Biochemist: The target is a helix-turn-helix domain-containing protein from Viridibacillus: MKSIANRLRILRENAELSLDVLARDINYPDIQIKAWETDQILPQIEAIKLLAIYFDVAVDWILTGEQI

The starting binder, a nanobody numbered sequentially along its chain, is: DVQLVESGGGLVHPGGSLRLSCAASGRTDSITMTGWFRQAPGKDREFVAAINERHGRTYYADSVQGRFTISRDNDKNSVYLQMNSLKPEDTAVYYCAAIEFIPSDDNPSITIYWGRGTQVTVSS

Backbone model:
């Protein structure tokens, strides 16, 4: 499981967050987040930075799967 | 399940307009959000616009804000994308997508469905 999509899905599911709650908190529409998690589109760098702060993980981990 | 069919694509000159339509059929009463994505040759698919089916809030990518308008016809289970002031950079296959929420006490689910796409070409 080595993709940005899979790492984002794991983060949200492990935090037990609904898609609606995450969408509201980062100000992106549900359908866009779902498209990220299913590897249909790549998140923009601004969204990745928000997600890193939101989930308290490194940006590099989201991008590559490697811990700092 | 849910089926999505896009129409309205075509060839236009820069500065022109097109209106895309997305018709939904099947289990449509559980659709909570419908939107448009696009993929230009050699590029990743990107978000364009979306509308919340329940309360009508709209969302736009920065690159299309002010030029594109998404809307819904509740009677026809259809969502439209009015594209004005088109630029060569808007050339892409445009895909309709919708998310379906199926509530459950134990295991609620969210599924994304995709249309087959419609070509938009903006060329001088």
């Amino acid at each position: 499981m080595k993709s940005i999509a899979n790492r984002l899905r794991i983060l949200r599911e492990n935090a037990e967050l609904s898609l609606d709650v995450l969408a509201r908190d980062i100000n992106y529409p549900d359908i866009q987040i779902k498209a990220w998690e299913t590897d249909q589109i790549l998140p923009q760098i601004e969204a990745i930075k928000l997600l890193a702060i939101y989930f308290d993980v490194a940006v590099d981990w989201i991008l590559t799967g490697e811990q700092i | 399940d849910v089926q999505l069919v896009e129409s309205g694509g075509g060839l236009v000159h820069p500065g022109g307009s097109l209106r895309l339509s997305c018709a939904a059929s099947g289990r449509t009463d559980s659709i909570t959000m419908t939107g448009w994505f696009r993929q230009a040759p050699g590029k990743d698919r990107e978000f364009v616009a979306a509308i919340n089916e329940r309360h009508g809030r709209t969302y736009y990518a920065d690159s299309v804000q002010g030029r594109f308008t998404i809307s819904r016809d509740n009677d026809k289970n259809s969502v439209y994308l009015q594209m004005n002031s088109l630029k060569p950079e808007d050339t892409a296959v445009y895909y309709c997508a919708a998310i379906e929420f199926i509530p459950s006490d134990d295991n609620p689910s969210i599924t994304i469905y995709w249309g087959r796409g419609t070509q938009v070409t903006v060329s001088s």

Structural biologist: Every structure and binding outcome here is a computer prediction, not a measurement.

Biochemist: The first round is Y59L, in the binder's CDR2, where the tyrosine rests against the target's P29. Is predicted binding enhanced?

Structural biologist: No, diminished, and the model finds no convincing placement for the variant. Aromatic rings stack well on proline, which leucine probably cannot imitate.

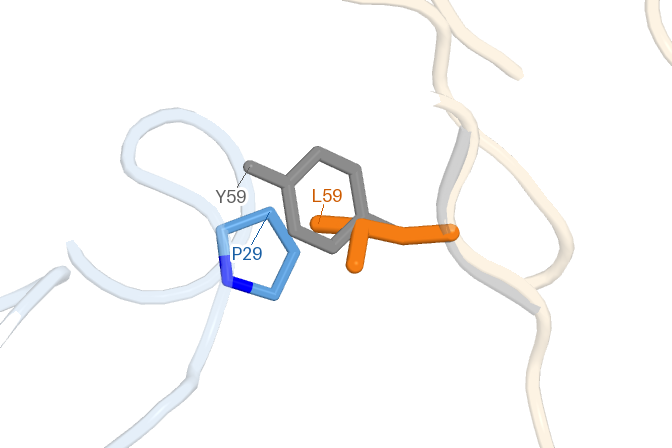
Y59L beside target P29, overlaid on the earlier pose, with the old side chain gray, the new one orange and target residues blue. Here and below, any dashes link polar atoms that lie close in one sampled model; the discussion ignores those that don't recur across predictions.

Biochemist: Next is M33Y+A98N+I112K. M33 in CDR1 contacts target P29, D30 and I31; in CDR3, A98 grazes I31 and I112 lies against K34 and A35. Might this variant be expected to bind more poorly?

Structural biologist: Yes, poorer binding is expected, with no reliable pose. A lysine beside the target's K34 could be repelled, but the three substitutions cannot be judged separately.

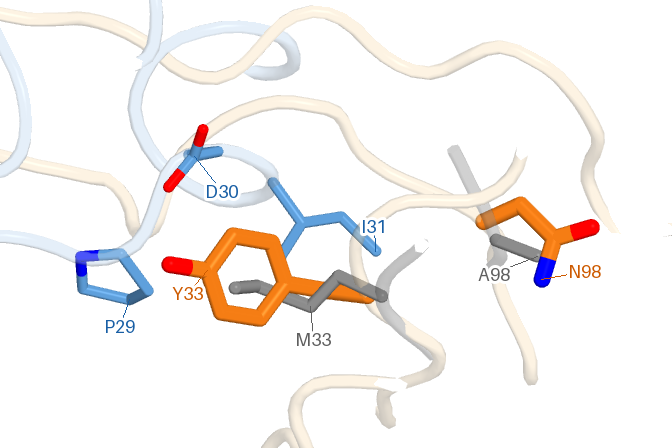
M33Y and A98N overlaid on the earlier pose, with target P29, D30 and I31.

Biochemist: Would you expect I112F alone, replacing that isoleucine against target K34 and A35, to help the binder engage?

Structural biologist: No, it should hinder engagement, and the docking becomes uncertain. A rigid ring may fit awkwardly against this face of the target helix.

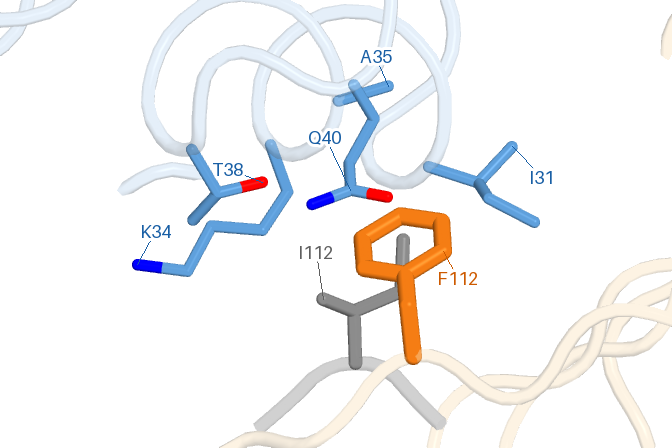
I112F with target I31, K34, A35, T38 and Q40.

Biochemist: The binder's T34, in CDR1, only brushes target I31. Would T34L tighten or loosen the predicted grip?

Structural biologist: Loosen it. No trustworthy pose emerges, and so marginal an original contact does not explain the loss.

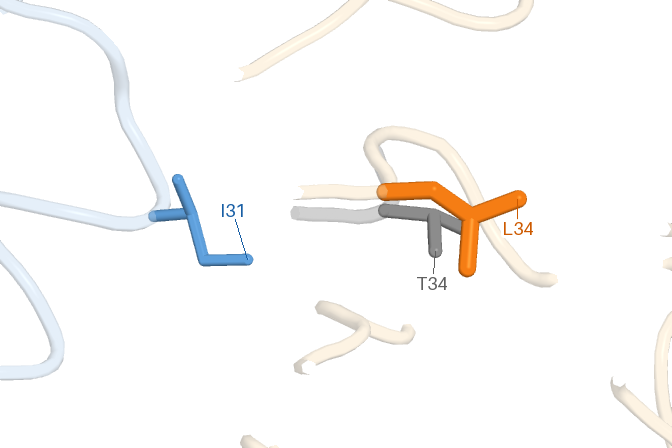
T34L with target I31.

Biochemist: Relative to the running best, would I112T, again at the contact with target K34 and A35, be expected to raise or lower binding?

Structural biologist: Lower it, most likely, and the binder's position is unresolved. Threonine keeps isoleucine's branching but is smaller and polar, so it probably covers the alanine and the lysine's hydrocarbon stem less well.

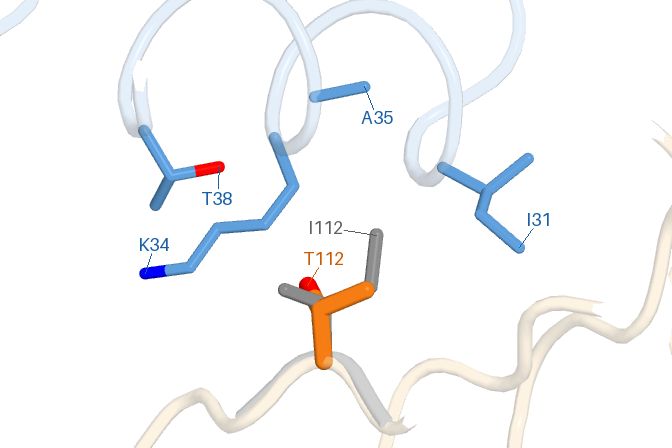
I112T overlaid on the earlier pose, with target I31, K34, A35 and T38.

Biochemist: Y59I returns to the tyrosine on target P29. Is this variant predicted to be the better binder?

Structural biologist: No, predicted worse, without a credible pose. Isoleucine fares like leucine, suggesting that hydrophobicity alone cannot replace the flat ring.

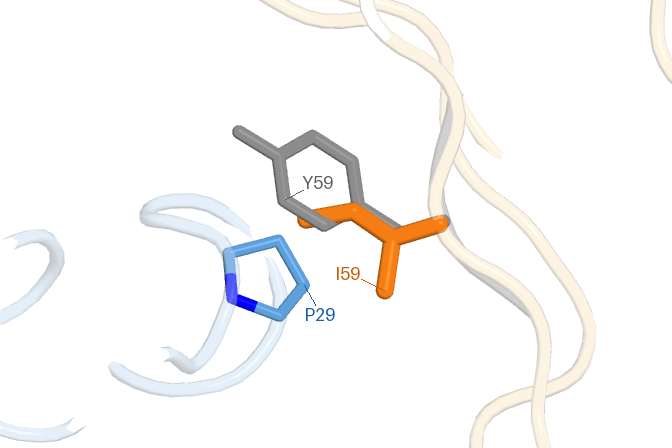
Y59I overlaid on the earlier pose, with target P29.

Biochemist: G35 in CDR1 makes glancing contact with target I31. Is predicted binding enhanced by G35I?

Structural biologist: No, diminished, and no dependable complex is modelled. Glycine may leave room for I31 that a branched side chain would fill.

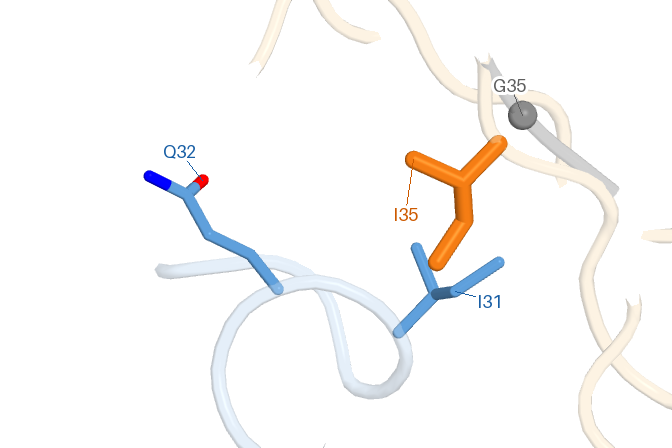
G35I overlaid on the earlier pose, with target I31 and Q32.

Biochemist: I99 in CDR3 sits against target D30, I31 and K34. Might I99L be expected to bind more poorly?

Structural biologist: No; it should bind far better, and it replaces the starting design as the running best. Leucine touches the same residues, so the contacts alone do not explain the gain. Moving the branch one carbon outward may let it nestle more comfortably against the helix.

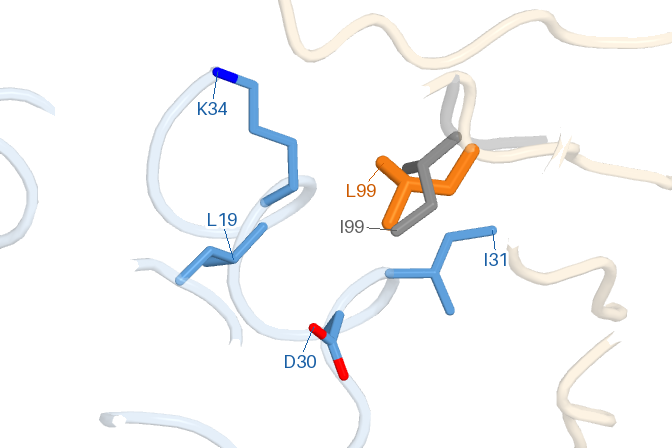
I99L with target L19, D30, I31 and K34.

Biochemist: Now A97L+L99F+I112L, all in CDR3. A97 skims target I31, L99 meets D30, I31 and K34, and I112 meets K34 and A35. Would you expect these to help engagement?

Structural biologist: No, they should hinder it severely, leaving no convincing pose. Added bulk at 97 and 99 could crowd I31, though this round cannot single out a cause.

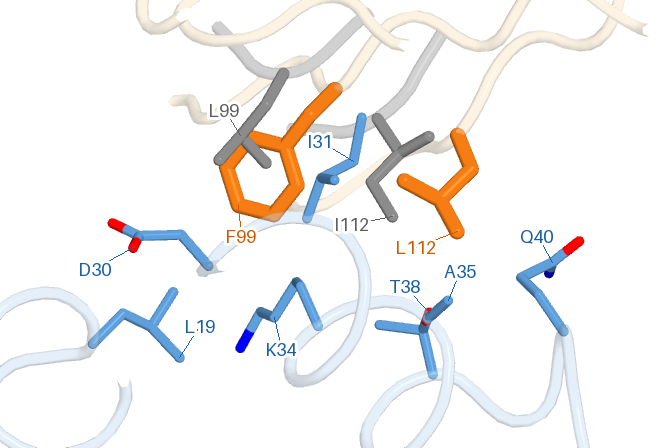
L99F and I112L with target L19, D30, I31, K34, A35, T38 and Q40.

Biochemist: With L99 in place, would I112F, at the contact with target K34 and A35, tighten or loosen the predicted grip?

Structural biologist: Loosen it greatly. This time the ring is modelled against I31 as well as K34 and A35, so touching more need not mean fitting better. Phenylalanine loses in both backgrounds, plausibly because of its shape.

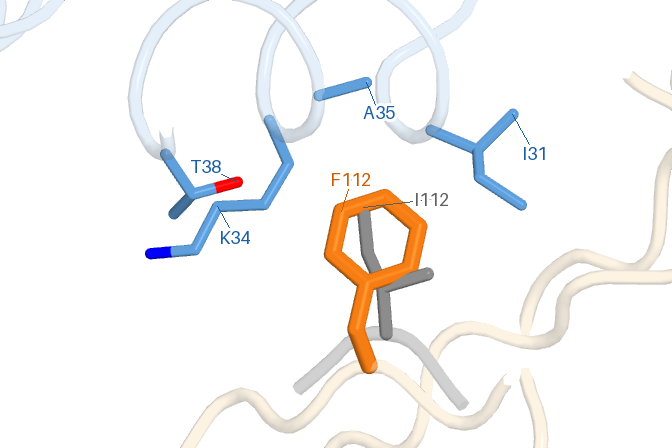
I112F with target I31, K34, A35 and T38.

Biochemist: Would I112M, replacing the same isoleucine on K34 and A35, be expected to raise or lower binding?

Structural biologist: Neither; it would likely leave binding about unchanged, so the running best keeps I112. Methionine reaches target I31, K34 and A35, while the binder's framework W114 loses a hydrogen bond to target Q40. A flexible hydrophobic chain may adapt where a ring cannot.

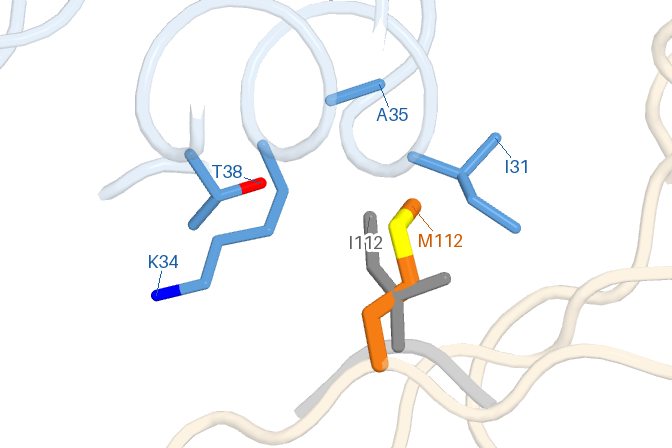
I112M with target I31, K34, A35 and T38.

Biochemist: L99F by itself changes the leucine on target D30, I31 and K34. Is it predicted to be the better binder?

Structural biologist: No, predicted far worse, with no reliable docking. Together with the isoleucine result, this suggests a closely fitted site that suits leucine and lacks room for a ring.

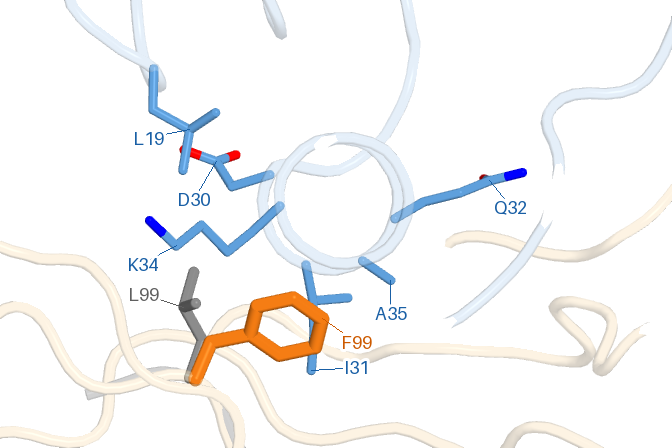
L99F overlaid on the earlier pose, with target L19, D30, I31, Q32, K34 and A35.

Biochemist: F101 in CDR3 has no consistent contact with the target. Is predicted binding enhanced by F101Q?

Structural biologist: Yes, enhanced, and Q101 joins L99 in the running best. The glutamine just reaches target D20 and D30. A polar amide probably suits these acidic neighbors better than a hydrophobic ring, although the contacts are faint.

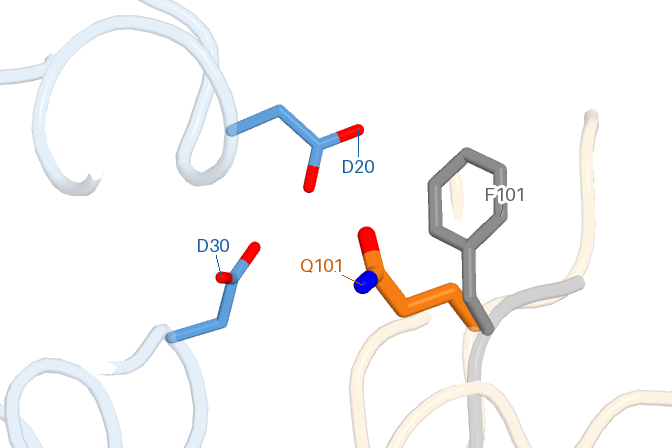
F101Q with target D20 and D30.

Biochemist: Then M33A+T34Y+I112M. The binder's M33 covers target P29, D30 and I31, T34 now has no persistent contact, and I112 lies on K34 and A35. Might this variant be expected to bind more poorly?

Structural biologist: No; it should bind better, and all three substitutions are carried forward. A33 contacts only I31, Y34 grazes it, and M112 spans I31, K34 and A35. Elsewhere, the binder's A50 now meets P29, and hydrogen bonds form from R45 to Q40 and from Q101 to D30, while the one from W114 to Q40 disappears.

Shrinking residue 33 may let the surfaces settle together. I112M alone was neutral earlier, but none of the three can be credited individually.

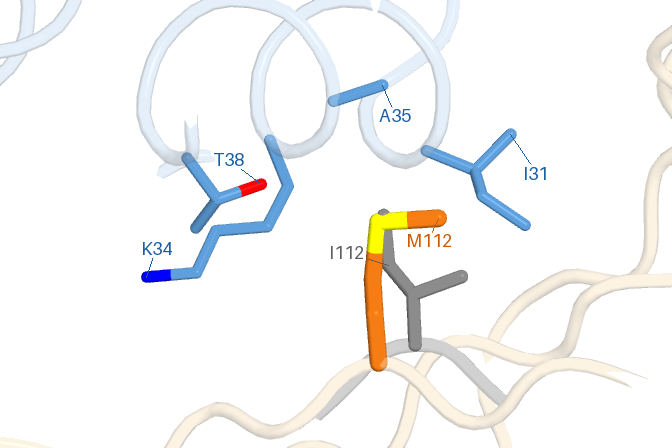
I112M with target I31, K34, A35 and T38.

Biochemist: Would you expect Y59G, removing the side chain that rests on target P29, to help engagement?

Structural biologist: No, it should hinder engagement. Glycine retains only a trace of contact with P29. Like leucine and isoleucine, it lacks the ring that seems to matter here.

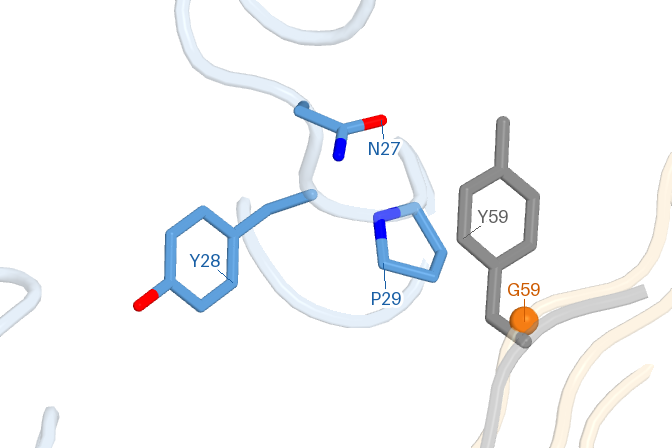
Y59G with target N27, Y28 and P29.

Biochemist: R57 in CDR2 hydrogen-bonds to target N27. Would R57K tighten or loosen the predicted grip?

Structural biologist: Neither, likely, so R57 stays. Lysine preserves the bond to N27, and the binder's Y59 picks up contact with target Y28. Either long hydrogen-bond donor appears to serve.

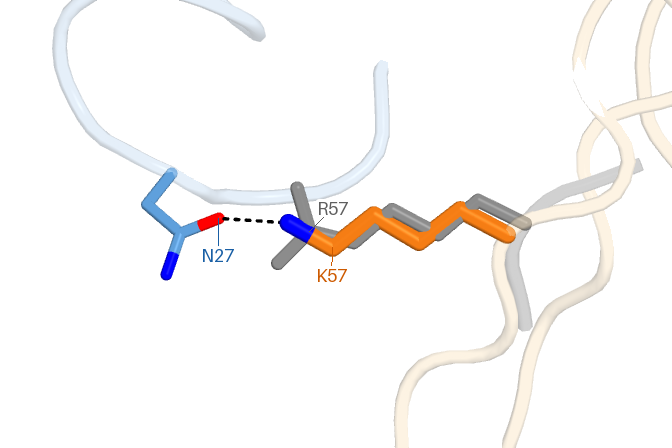
R57K with target N27.

Biochemist: Relative to the running best, would G35P, at the glycine just touching target I31, be expected to raise or lower binding?

Structural biologist: Lower it, most likely by a wide margin, and no credible pose remains. As with isoleucine, the side chain may take up needed space; proline also restricts the backbone and removes its amide hydrogen, which could disturb the strand.

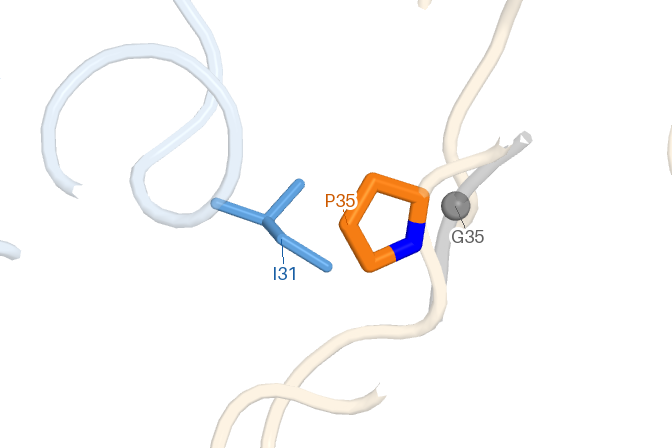
G35P overlaid on the earlier pose, with target I31.

Biochemist: Which design is best overall?

Structural biologist: The one carrying M33A+T34Y+I99L+F101Q+I112M, predicted to bind far better than the start, with a confidently modelled interface: DVQLVESGGGLVHPGGSLRLSCAASGRTDSITAYGWFRQAPGKDREFVAAINERHGRTYYADSVQGRFTISRDNDKNSVYLQMNSLKPEDTAVYYCAALEQIPSDDNPSITMYWGRGTQVTVSS

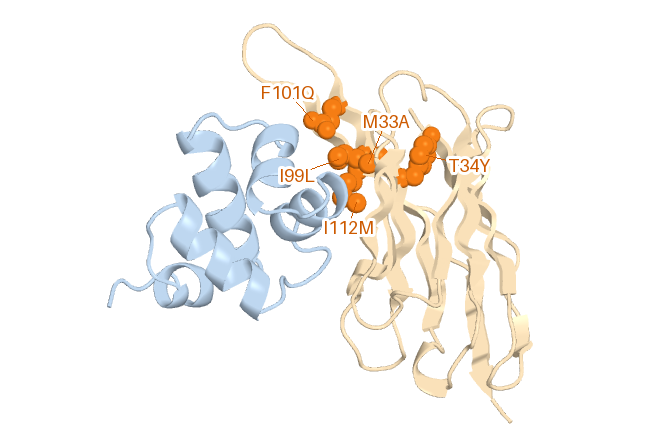
The whole final complex, with the target pale blue, the binder pale orange and side chains that differ from the start as orange spheres.

Biochemist: What does this target want from a binder?

Structural biologist: The predictions favor well-fitted hydrophobic side chains along the target helix bearing I31, K34 and A35. Binder position 99 prefers leucine, and 112 accepts isoleucine or methionine. A33, I110 and framework F37 complete that patch in the model. The target's loop residue P29 favors tyrosine at binder 59, with F47 and A50 alongside.

Around the edges, the predictions favor polar partners: binder Q101 for target D30, and arginine or lysine at 57 for N27. The final model also has binder R54 in a salt bridge with D20, and R45 and W114 meeting Q40, though none of those three is varied.

The predictions argue against phenylalanine at binder 99 or 112, threonine at 112, leucine at 34, isoleucine or proline in place of G35, and giving up the ring at 59. Near target I31, shape appears to count for more than added bulk.